The target was a hemolysin-type calcium-binding repeat-containing protein from Streptomyces.

Target sequence: MKIVSTLLKRAAGPVLVAGLVVTSSATPAAAAQPPGSTAFRIFGGLVGLQARTGVNNVVTASTSTGRLILTDTTGIAIGPGCTRVDANTADCGSAATVTRLAVQLGDGNDSFDGSTANVSTTADAGTGTDSVKTNGRSDTVGVEDNTGGDTVDCGGGTDTVFADSGDTITNCERRF

Starting minibinder sequence: QGTYILYSGPGVTIRARVRRISKNTTEAELTLRRGKKIYRDIYRFPRSNRRTQRRILRRVFPKFIAKVAAA

This is the structural model for those sequences.
């Protein structure tokens, strides 16, 4: 039961207040709210981001100093193969060895900006009204959710998009 | 019924085997094979044509690799 574990011990863990030392589990506030997504990297080159149900995620993917960096303003949990930079930022390792970034945004009204990631990306926006930007690699974007209102900018490269008639699609070479 | 190749990379393959298991239900068995390790999961959805199956499989692919990553 996730809810119970978030309230286990407010004071059991370390307390950072100067002059007060308690074993503190005090963080139900530890944004005991589950992160809005999880980032992971498996088998060398498969990087993924999986959004949590019920969240309007705001996700970026970028290549910074040769590392693939994933952010989510709703919080990001760190799965295997990635390391934490902060509550909203994951370092998923060398971008040069990524073979695919797979992003699932789930429900909610989401945004994904991978325009600076420089890695081949497969993004599925799921349901809701979503905004997706990809990069100059060959990417695949799915926004077909039986509702219009999604926006996709595929950027450069040779990209494939799957969309509904009410969606706004720009800079995508192959639309289905 | 049919088989889809979802990913093929160095030492890793991911496939979906899709079959109808009842009048109204289709089952996709996703298998990730890495060397001798095998990861499987099953996704069920309404009976659907091949185009719709491809749409659904694209949607479940990130979920499947997330489950493999968590295992």
């Amino acid at each position: 039961m996730k809810i119970v574990s978030t309230l286990l011990k407010r004071a059991a863990g370390p307390v950072l207040v100067a002059g007060l030392v308690v074993t503190s589990s005090a963080t139900p506030a530890a944004a005991a709210q589950p992160p809005g997504s999880t980032a992971f990297r498996i088998f060398g080159g498969l990087v993924g981001l999986q959004a949590r149900t019920g969240v309007n995620n705001v996700v970026t993917a970028s290549t910074s100093t040769g590392r693939l960096i994933l952010t989510d303003t709703t919080g990001i949990a760190i799965g295997p193969g990635c390391t934490r930079v902060d509550a909203n930022t994951a370092d998923c390792g060398s971008a040069a060895t990524v073979t695919r970034l797979a992003v699932q945004l789930g429900d909610g009204n989401d945004s994904f900006d991978g325009s600076t990631a420089n890695v081949s990306t497969t993004a599925d926006a799921g349901t809701g009204t979503d905004s997706v930007k990809t990069n100059g690699r060959s990417d695949t974007v799915g926004v077909e959710d039986n509702t219009g209102g999604d926006t996709v900018d595929c950027g450069g490269g040779t990209d494939t998009v799957f969309a509904d008639s009410g969606d706004t699609i720009t800079n995508c070479e192959r639309r289905f | 019924q049919g088989t889809y190749i979802l990913y093929s990379g160095p030492g890793v393959t991911i496939r979906a085997r899709v079959r109808r298991i009842s009048k109204n239900t289709t089952e996709a068995e996703l298998t990730l094979r890495r060397g001798k390790k095998i990861y499987r999961d099953i996704y069920r959805f309404p009976r659907s044509n091949r185009r719709t199956q491809r749409r659904i499989l694209r949607r479940v692919f990130p979920k499947f690799i997330a489950k493999v990553a968590a295992a």

All structures and effects on binding described here were predicted by computation, not measured.

The first candidate was Y7I/K63N. Binder Tyr7 had rested against target Leu46 and Arg100 and hydrogen-bonded to Thr99, while binder Lys63 had touched target Gln104. The model judged the candidate less likely to bind than the starting design, which remained the running best. No reliable pose emerged. Losing the tyrosine's polar ring may have mattered, but the mutations were not separated.

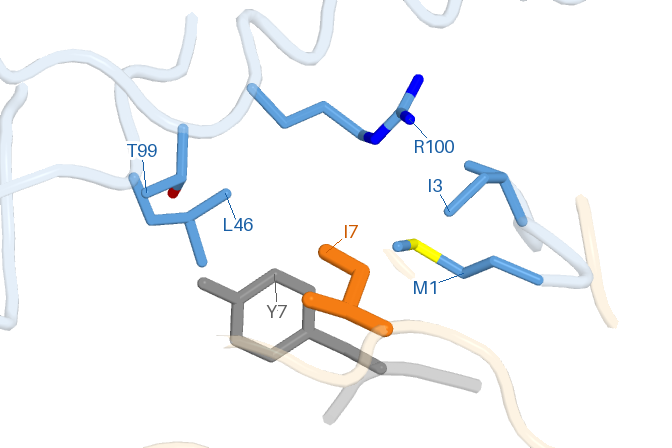
Y7I near target Leu46, Thr99 and Arg100, with the old side chain gray, the new one orange and target residues blue. In every panel, a dashed line is a polar contact in that particular model; only those that persist from model to model count as bonds in the text.

R55H/K63W replaced helix residues that had contacted target Glu144 and Gln104, respectively. The predicted likelihood of binding was about unchanged, and neither mutation was kept. His55 met target Phe162 and Trp63 stayed against Gln104. New packing elsewhere may have been offset by the loss of binder Arg58's salt bridge to target Glu144.

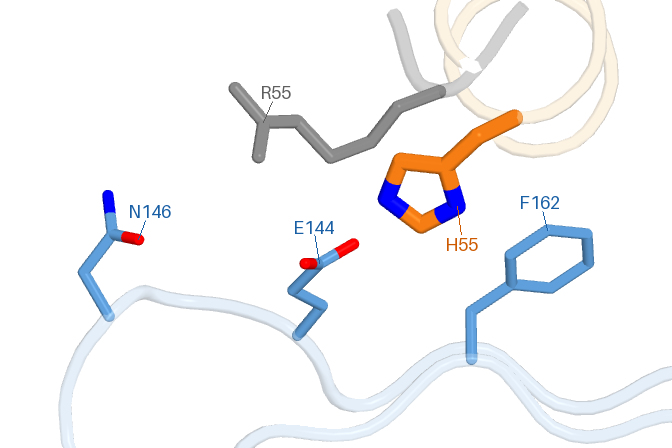
R55H with target Glu144, Asn146 and Phe162.

In R34L/R55L, leucines replaced a strand arginine lying against target Phe43 and the helix arginine beside target Glu144. This candidate was far less likely to bind, by the model, and was discarded. It could not be placed with confidence, so contacts did not reveal which mutation was responsible.

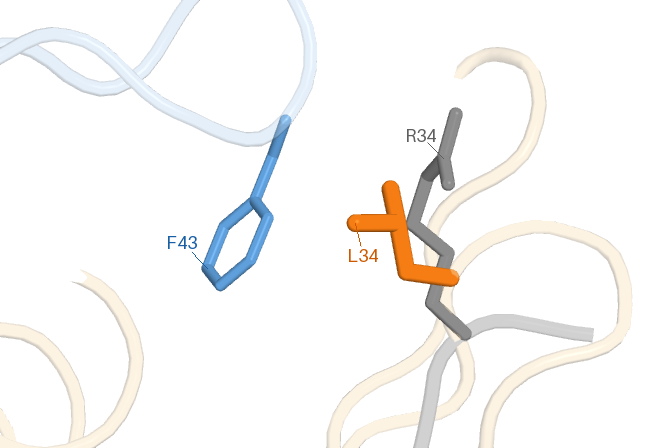
R34L beside target Phe43.

R34Y changed only the strand arginine that touched target Phe43. The model found it more likely to bind, and it became the running best. Tyr34 kept the contact, probably giving the phenyl ring a more hydrophobic neighbor. Binder Arg55 and Arg58 also gained packing against target Phe162 and Thr140, respectively.

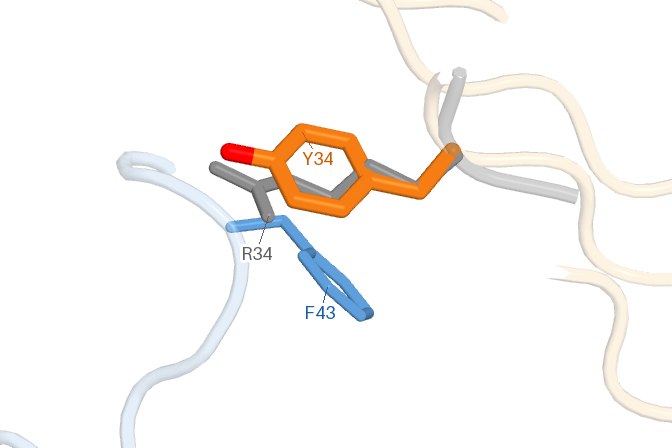
R34Y beside target Phe43.

Next came L6Y/Y7F/R51T. Binder Leu6 had formed a backbone hydrogen bond with target Arg100, Tyr7 had bonded to target Thr99 beside Leu46 and Arg100, and Arg51 had touched target Phe176. Binding was predicted to be far less likely, and the set was dropped. The pose was uncertain. Phenylalanine lacks the hydrogen-bonding hydroxyl of tyrosine, a possible cause, though either other mutation could have contributed.

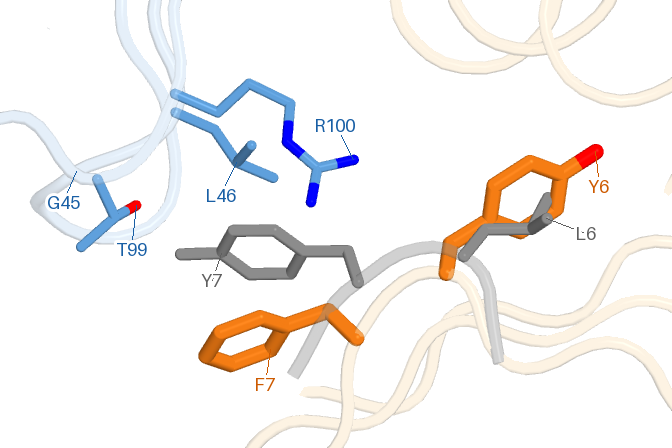
Y7F and L6Y, laid onto the earlier design's pose, near target Leu46, Thr99 and Arg100.

L32Y/Y39Q/A69V altered Leu32, which lay against target Phe43, Tyr39, which grazed it, and Ala69, which met target Phe40 and Ile42. The model rated this candidate less likely to bind, leaving the running best unchanged. Tyr32 still touched Phe43, but Gln39 made no lasting contact and Val69 kept only Phe40. The binder shifted and lost helix contacts at positions 58, 61 and 63, perhaps because the bulkier residues at 32 and 69 fitted poorly.

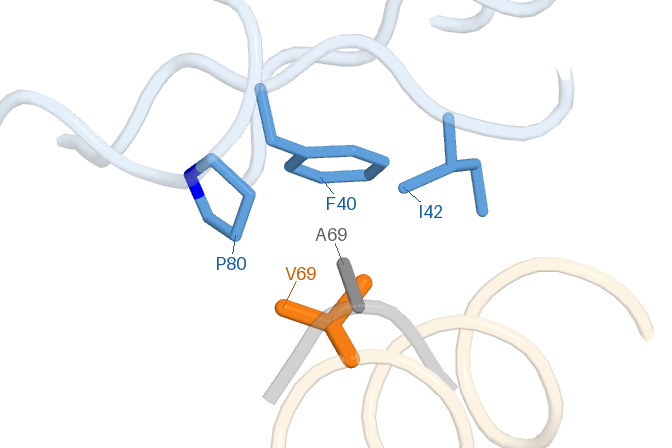
A69V with target Phe40, Ile42 and Pro80.

R58L removed a helix arginine that had formed salt bridges with target Asp124 and Glu144 and contacted Thr140, Gly142 and Phe162. It was more likely to bind, by the model, and was carried forward. Leu58 settled against target Thr122, Thr140 and Phe162, and binder Arg59 gained a backbone hydrogen bond to target Gln104. The threonine methyl groups and phenyl ring apparently suited a compact hydrophobic residue well enough to outweigh the lost salt bridges.

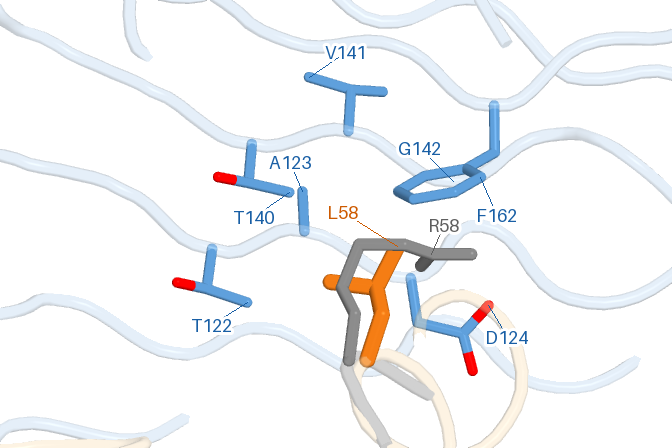
R58L among target Thr122, Asp124, Thr140 and Phe162.

L32F enlarged a strand residue in contact with target Phe43. The computed likelihood of binding fell sharply, so leucine stayed. Phe32 still touched Phe43, while binder Tyr39 no longer did. That small change hardly explained so large a drop, although the earlier candidate containing L32Y was also consistent with a ring being too bulky here.

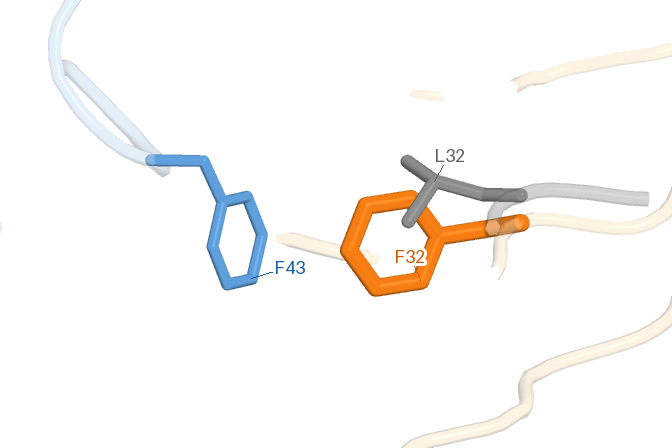
L32F beside target Phe43.

R54V/R55F/F61L changed the binder helix, where Arg54 and Arg55 had touched target Phe162, Arg55 had paired with target Glu144, and Phe61 had covered target Ala102. By the model, the candidate was far less likely to bind, and it was set aside. Phe55 lay over target Gly142, Glu144 and Phe162 without the salt bridge, Val54 lost steady contact, and Leu61 only brushed target Arg100. Backbone hydrogen bonds to target Arg100 and Gln104 also disappeared, suggesting that the new packing could not replace the lost polar contacts.

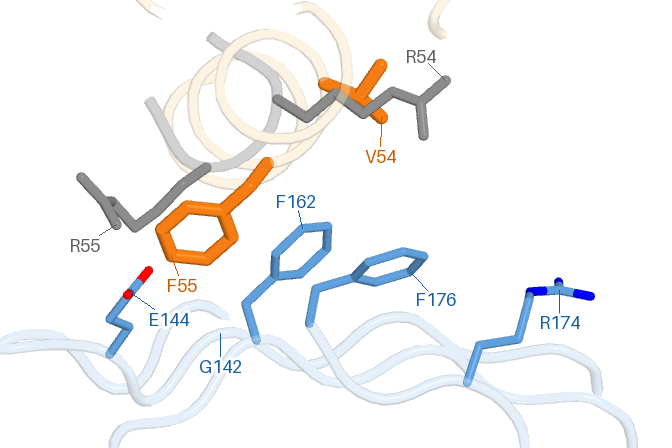
R55F and R54V near target Gly142, Glu144, Phe162 and Phe176.

R59N/F61A/K63S shortened another group of helix residues. Arg59 had made a salt bridge to target Asp124 and hydrogen bonds to Gln104 and Glu144, while Phe61 and Lys63 had met target Ala102 and Gln104. The model considered binding far less likely, and the running best stood. No dependable pose was found; the shorter side chains may have failed to reach the target's sheet.

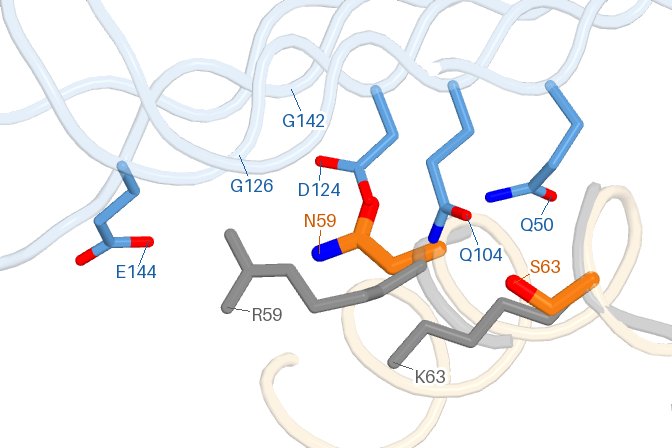
R59N and K63S, laid onto the earlier design's pose, near target Gln104, Asp124 and Glu144.

S48V/P62L combined a loop position lacking stable target contact with a helix proline that touched target Gln104. The pair raised the predicted likelihood of binding and entered the running best. Leu62 spanned target Ala102, Gln104 and Asp124, whereas Val48 stayed out of contact, and binder Arg55 lost its salt bridge to target Glu144. Broader packing and a more regular helix were plausible causes, though P62L was not tested alone.

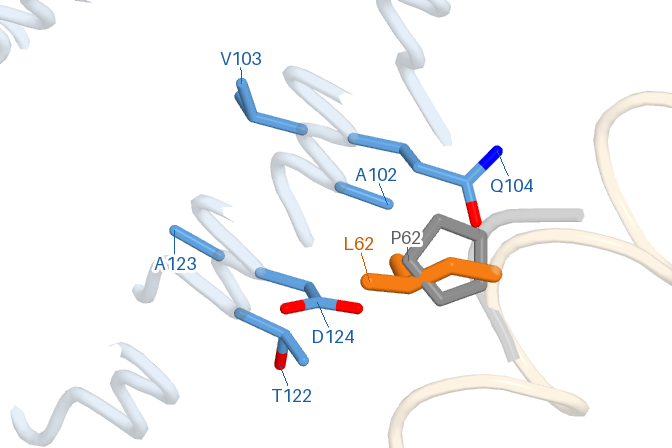
P62L with target Ala102, Gln104 and Asp124.

Q53A trimmed a helix glutamine that had no consistent contact with the target. The candidate was less likely to bind in the model and was not retained. Ala53 made no steady contact either, so the interface offered no explanation.

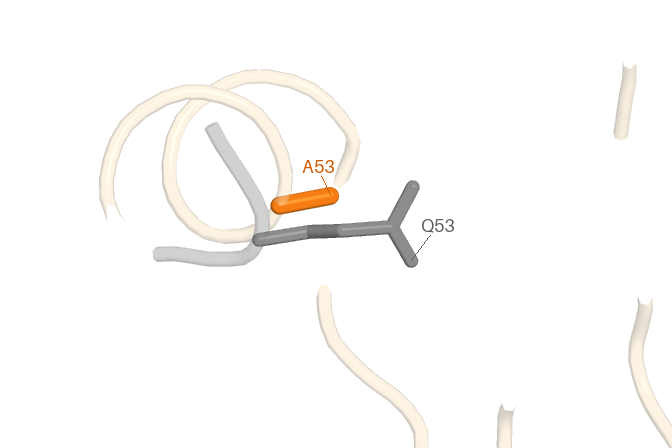
Q53A, with no target residue close enough to be drawn.

In Y4R/R55H/L57I, only Arg55 had steadily engaged the target, bonding to the backbone of Glu144 and touching Phe162. The model favored this candidate as more likely to bind, and all its mutations were kept. His55 hydrogen-bonded to target Asp124 and lay against Gly142, Glu144 and Phe162, while binder Arg59 took up the bond to the Glu144 backbone. A small polar ring seemed to suit this partly acidic, partly aromatic patch. However, R55H had brought no gain alongside K63W, so the changed background, or indirect effects of the noncontacting Arg4 and Ile57, may have mattered.

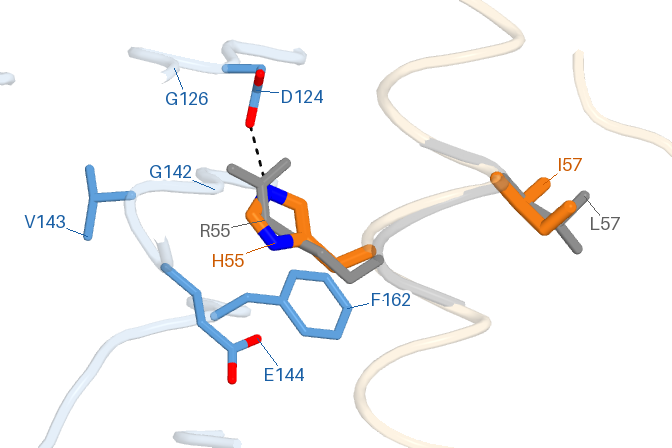
R55H and L57I near target Asp124, Gly142, Glu144 and Phe162.

R51K exchanged the arginine resting on target Phe176 for another basic residue. Predicted binding was about as likely as before, and arginine was retained. Lys51 preserved the contact, presumably through its similar aliphatic stem, although binder Arg59 lost some interactions.

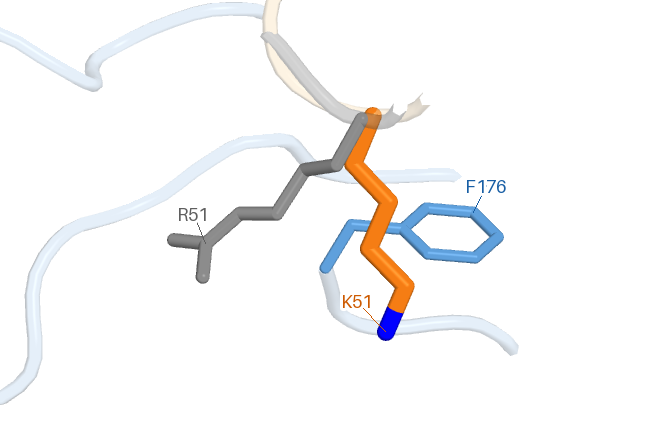
R51K beside target Phe176, with the old binder laid onto the new pose.

A69S added a hydroxyl to the alanine against target Phe40. The model saw essentially no difference in the likelihood of binding, and the mutation was not adopted. Ser69 held the same contact, suggesting that small size mattered more here than strict hydrophobicity.

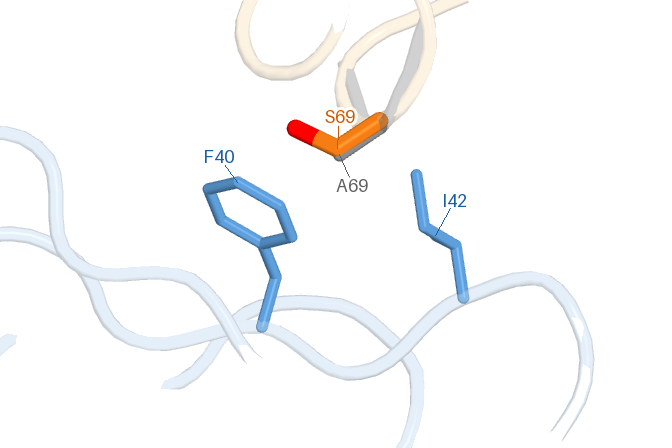
A69S with target Phe40 and Ile42.

Y34L replaced the tyrosine next to target Phe43. This candidate was about as likely to bind as the running best, by the model, and tyrosine stayed. Leu34 also touched Phe43, implying that hydrophobic surface sufficed without a ring. In hindsight, this pointed toward R55L as the liability in R34L/R55L, albeit in a different background.

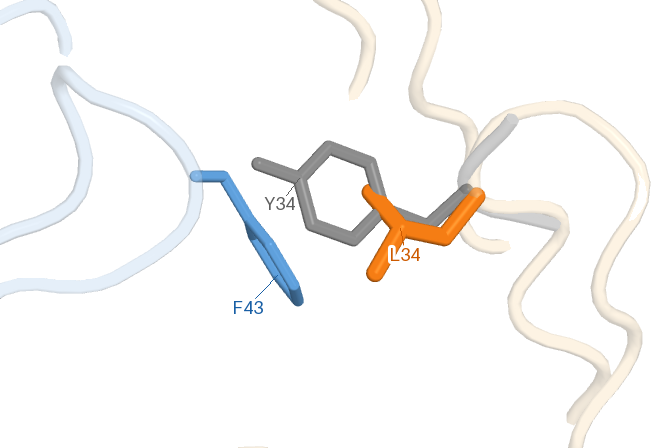
Y34L beside target Phe43.

Y7H changed the tyrosine that contacted target Phe43, Leu46 and Arg100 and bonded to Thr99. The modelled likelihood of binding held roughly level, so the running best was unchanged. His7 lay against target Thr99 and Arg100 and hydrogen-bonded to the latter. A ring able to hydrogen-bond may be what this site needed, a property that isoleucine and phenylalanine lacked.

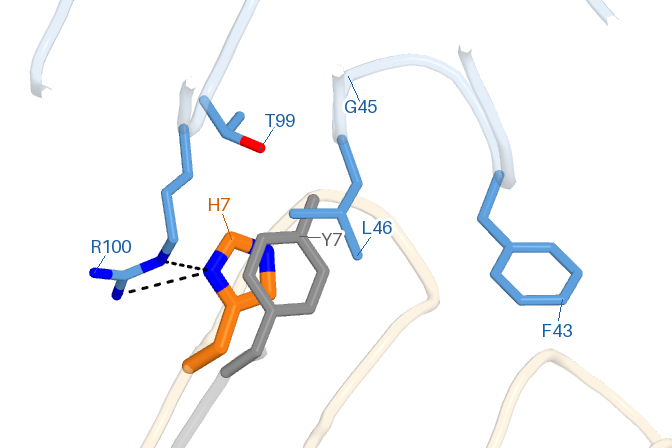
Y7H among target Phe43, Leu46, Thr99 and Arg100.

R51K/R59K/F61Q altered Arg51, on target Phe176, Arg59, linked to target Asp124 and Glu144, and Phe61, by then only skimming target Arg100. The model found binding about equally likely, and the set was not carried forward. Lys51 kept Phe176 and added a salt bridge to Glu144, Lys59 kept the Asp124 salt bridge but lost the Glu144 bond, and Gln61 hydrogen-bonded to Arg100. Preserving positive charge at 59 may have distinguished this candidate from R59N/F61A/K63S.

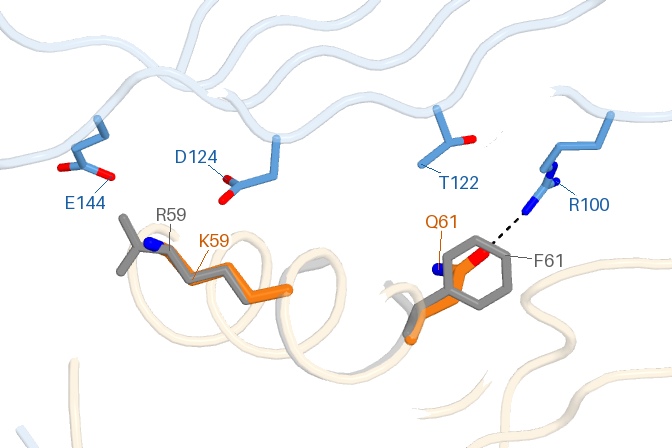
R59K and F61Q near target Arg100, Asp124 and Glu144, with the old binder laid onto the new pose.

The best design overall carried Y4R/R34Y/S48V/R55H/L57I/R58L/P62L. By the model, it was far more likely to bind than the starting design, and its interface was confidently predicted.

Final sequence: QGTRILYSGPGVTIRARVRRISKNTTEAELTLRYGKKIYRDIYRFPRVNRRTQRHIILRVFLKFIAKVAAA

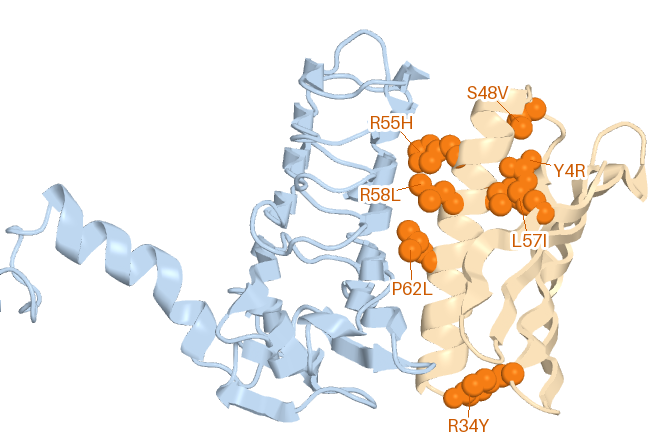
The final complex, with the target pale blue, the binder pale orange and side chains that differ from the start as orange spheres.

Against this target, the predictions favored hydrophobic cover for target Phe43 from binder Tyr7, Val12, Leu32, Val68 and a tyrosine or leucine at 34, with a hydrogen-bonding ring at 7 also reaching target Thr99 or Arg100. On the helix, they favored leucines at 58 and 62 against the target's sheet, with histidine at 55 and a basic residue at 59 facing target Asp124 and Glu144. Long basic side chains at binder 51 and 54 covered target Phe176 and Phe162, while binder Ile65, Ala66 and a small residue at 69 met target Phe40. The clearest changes to avoid were phenylalanine at binder 32 and alanine at 53. Combined mutations argued more tentatively against nonpolar replacements at 7 and 55, and against shortening 59, 61 and 63 together.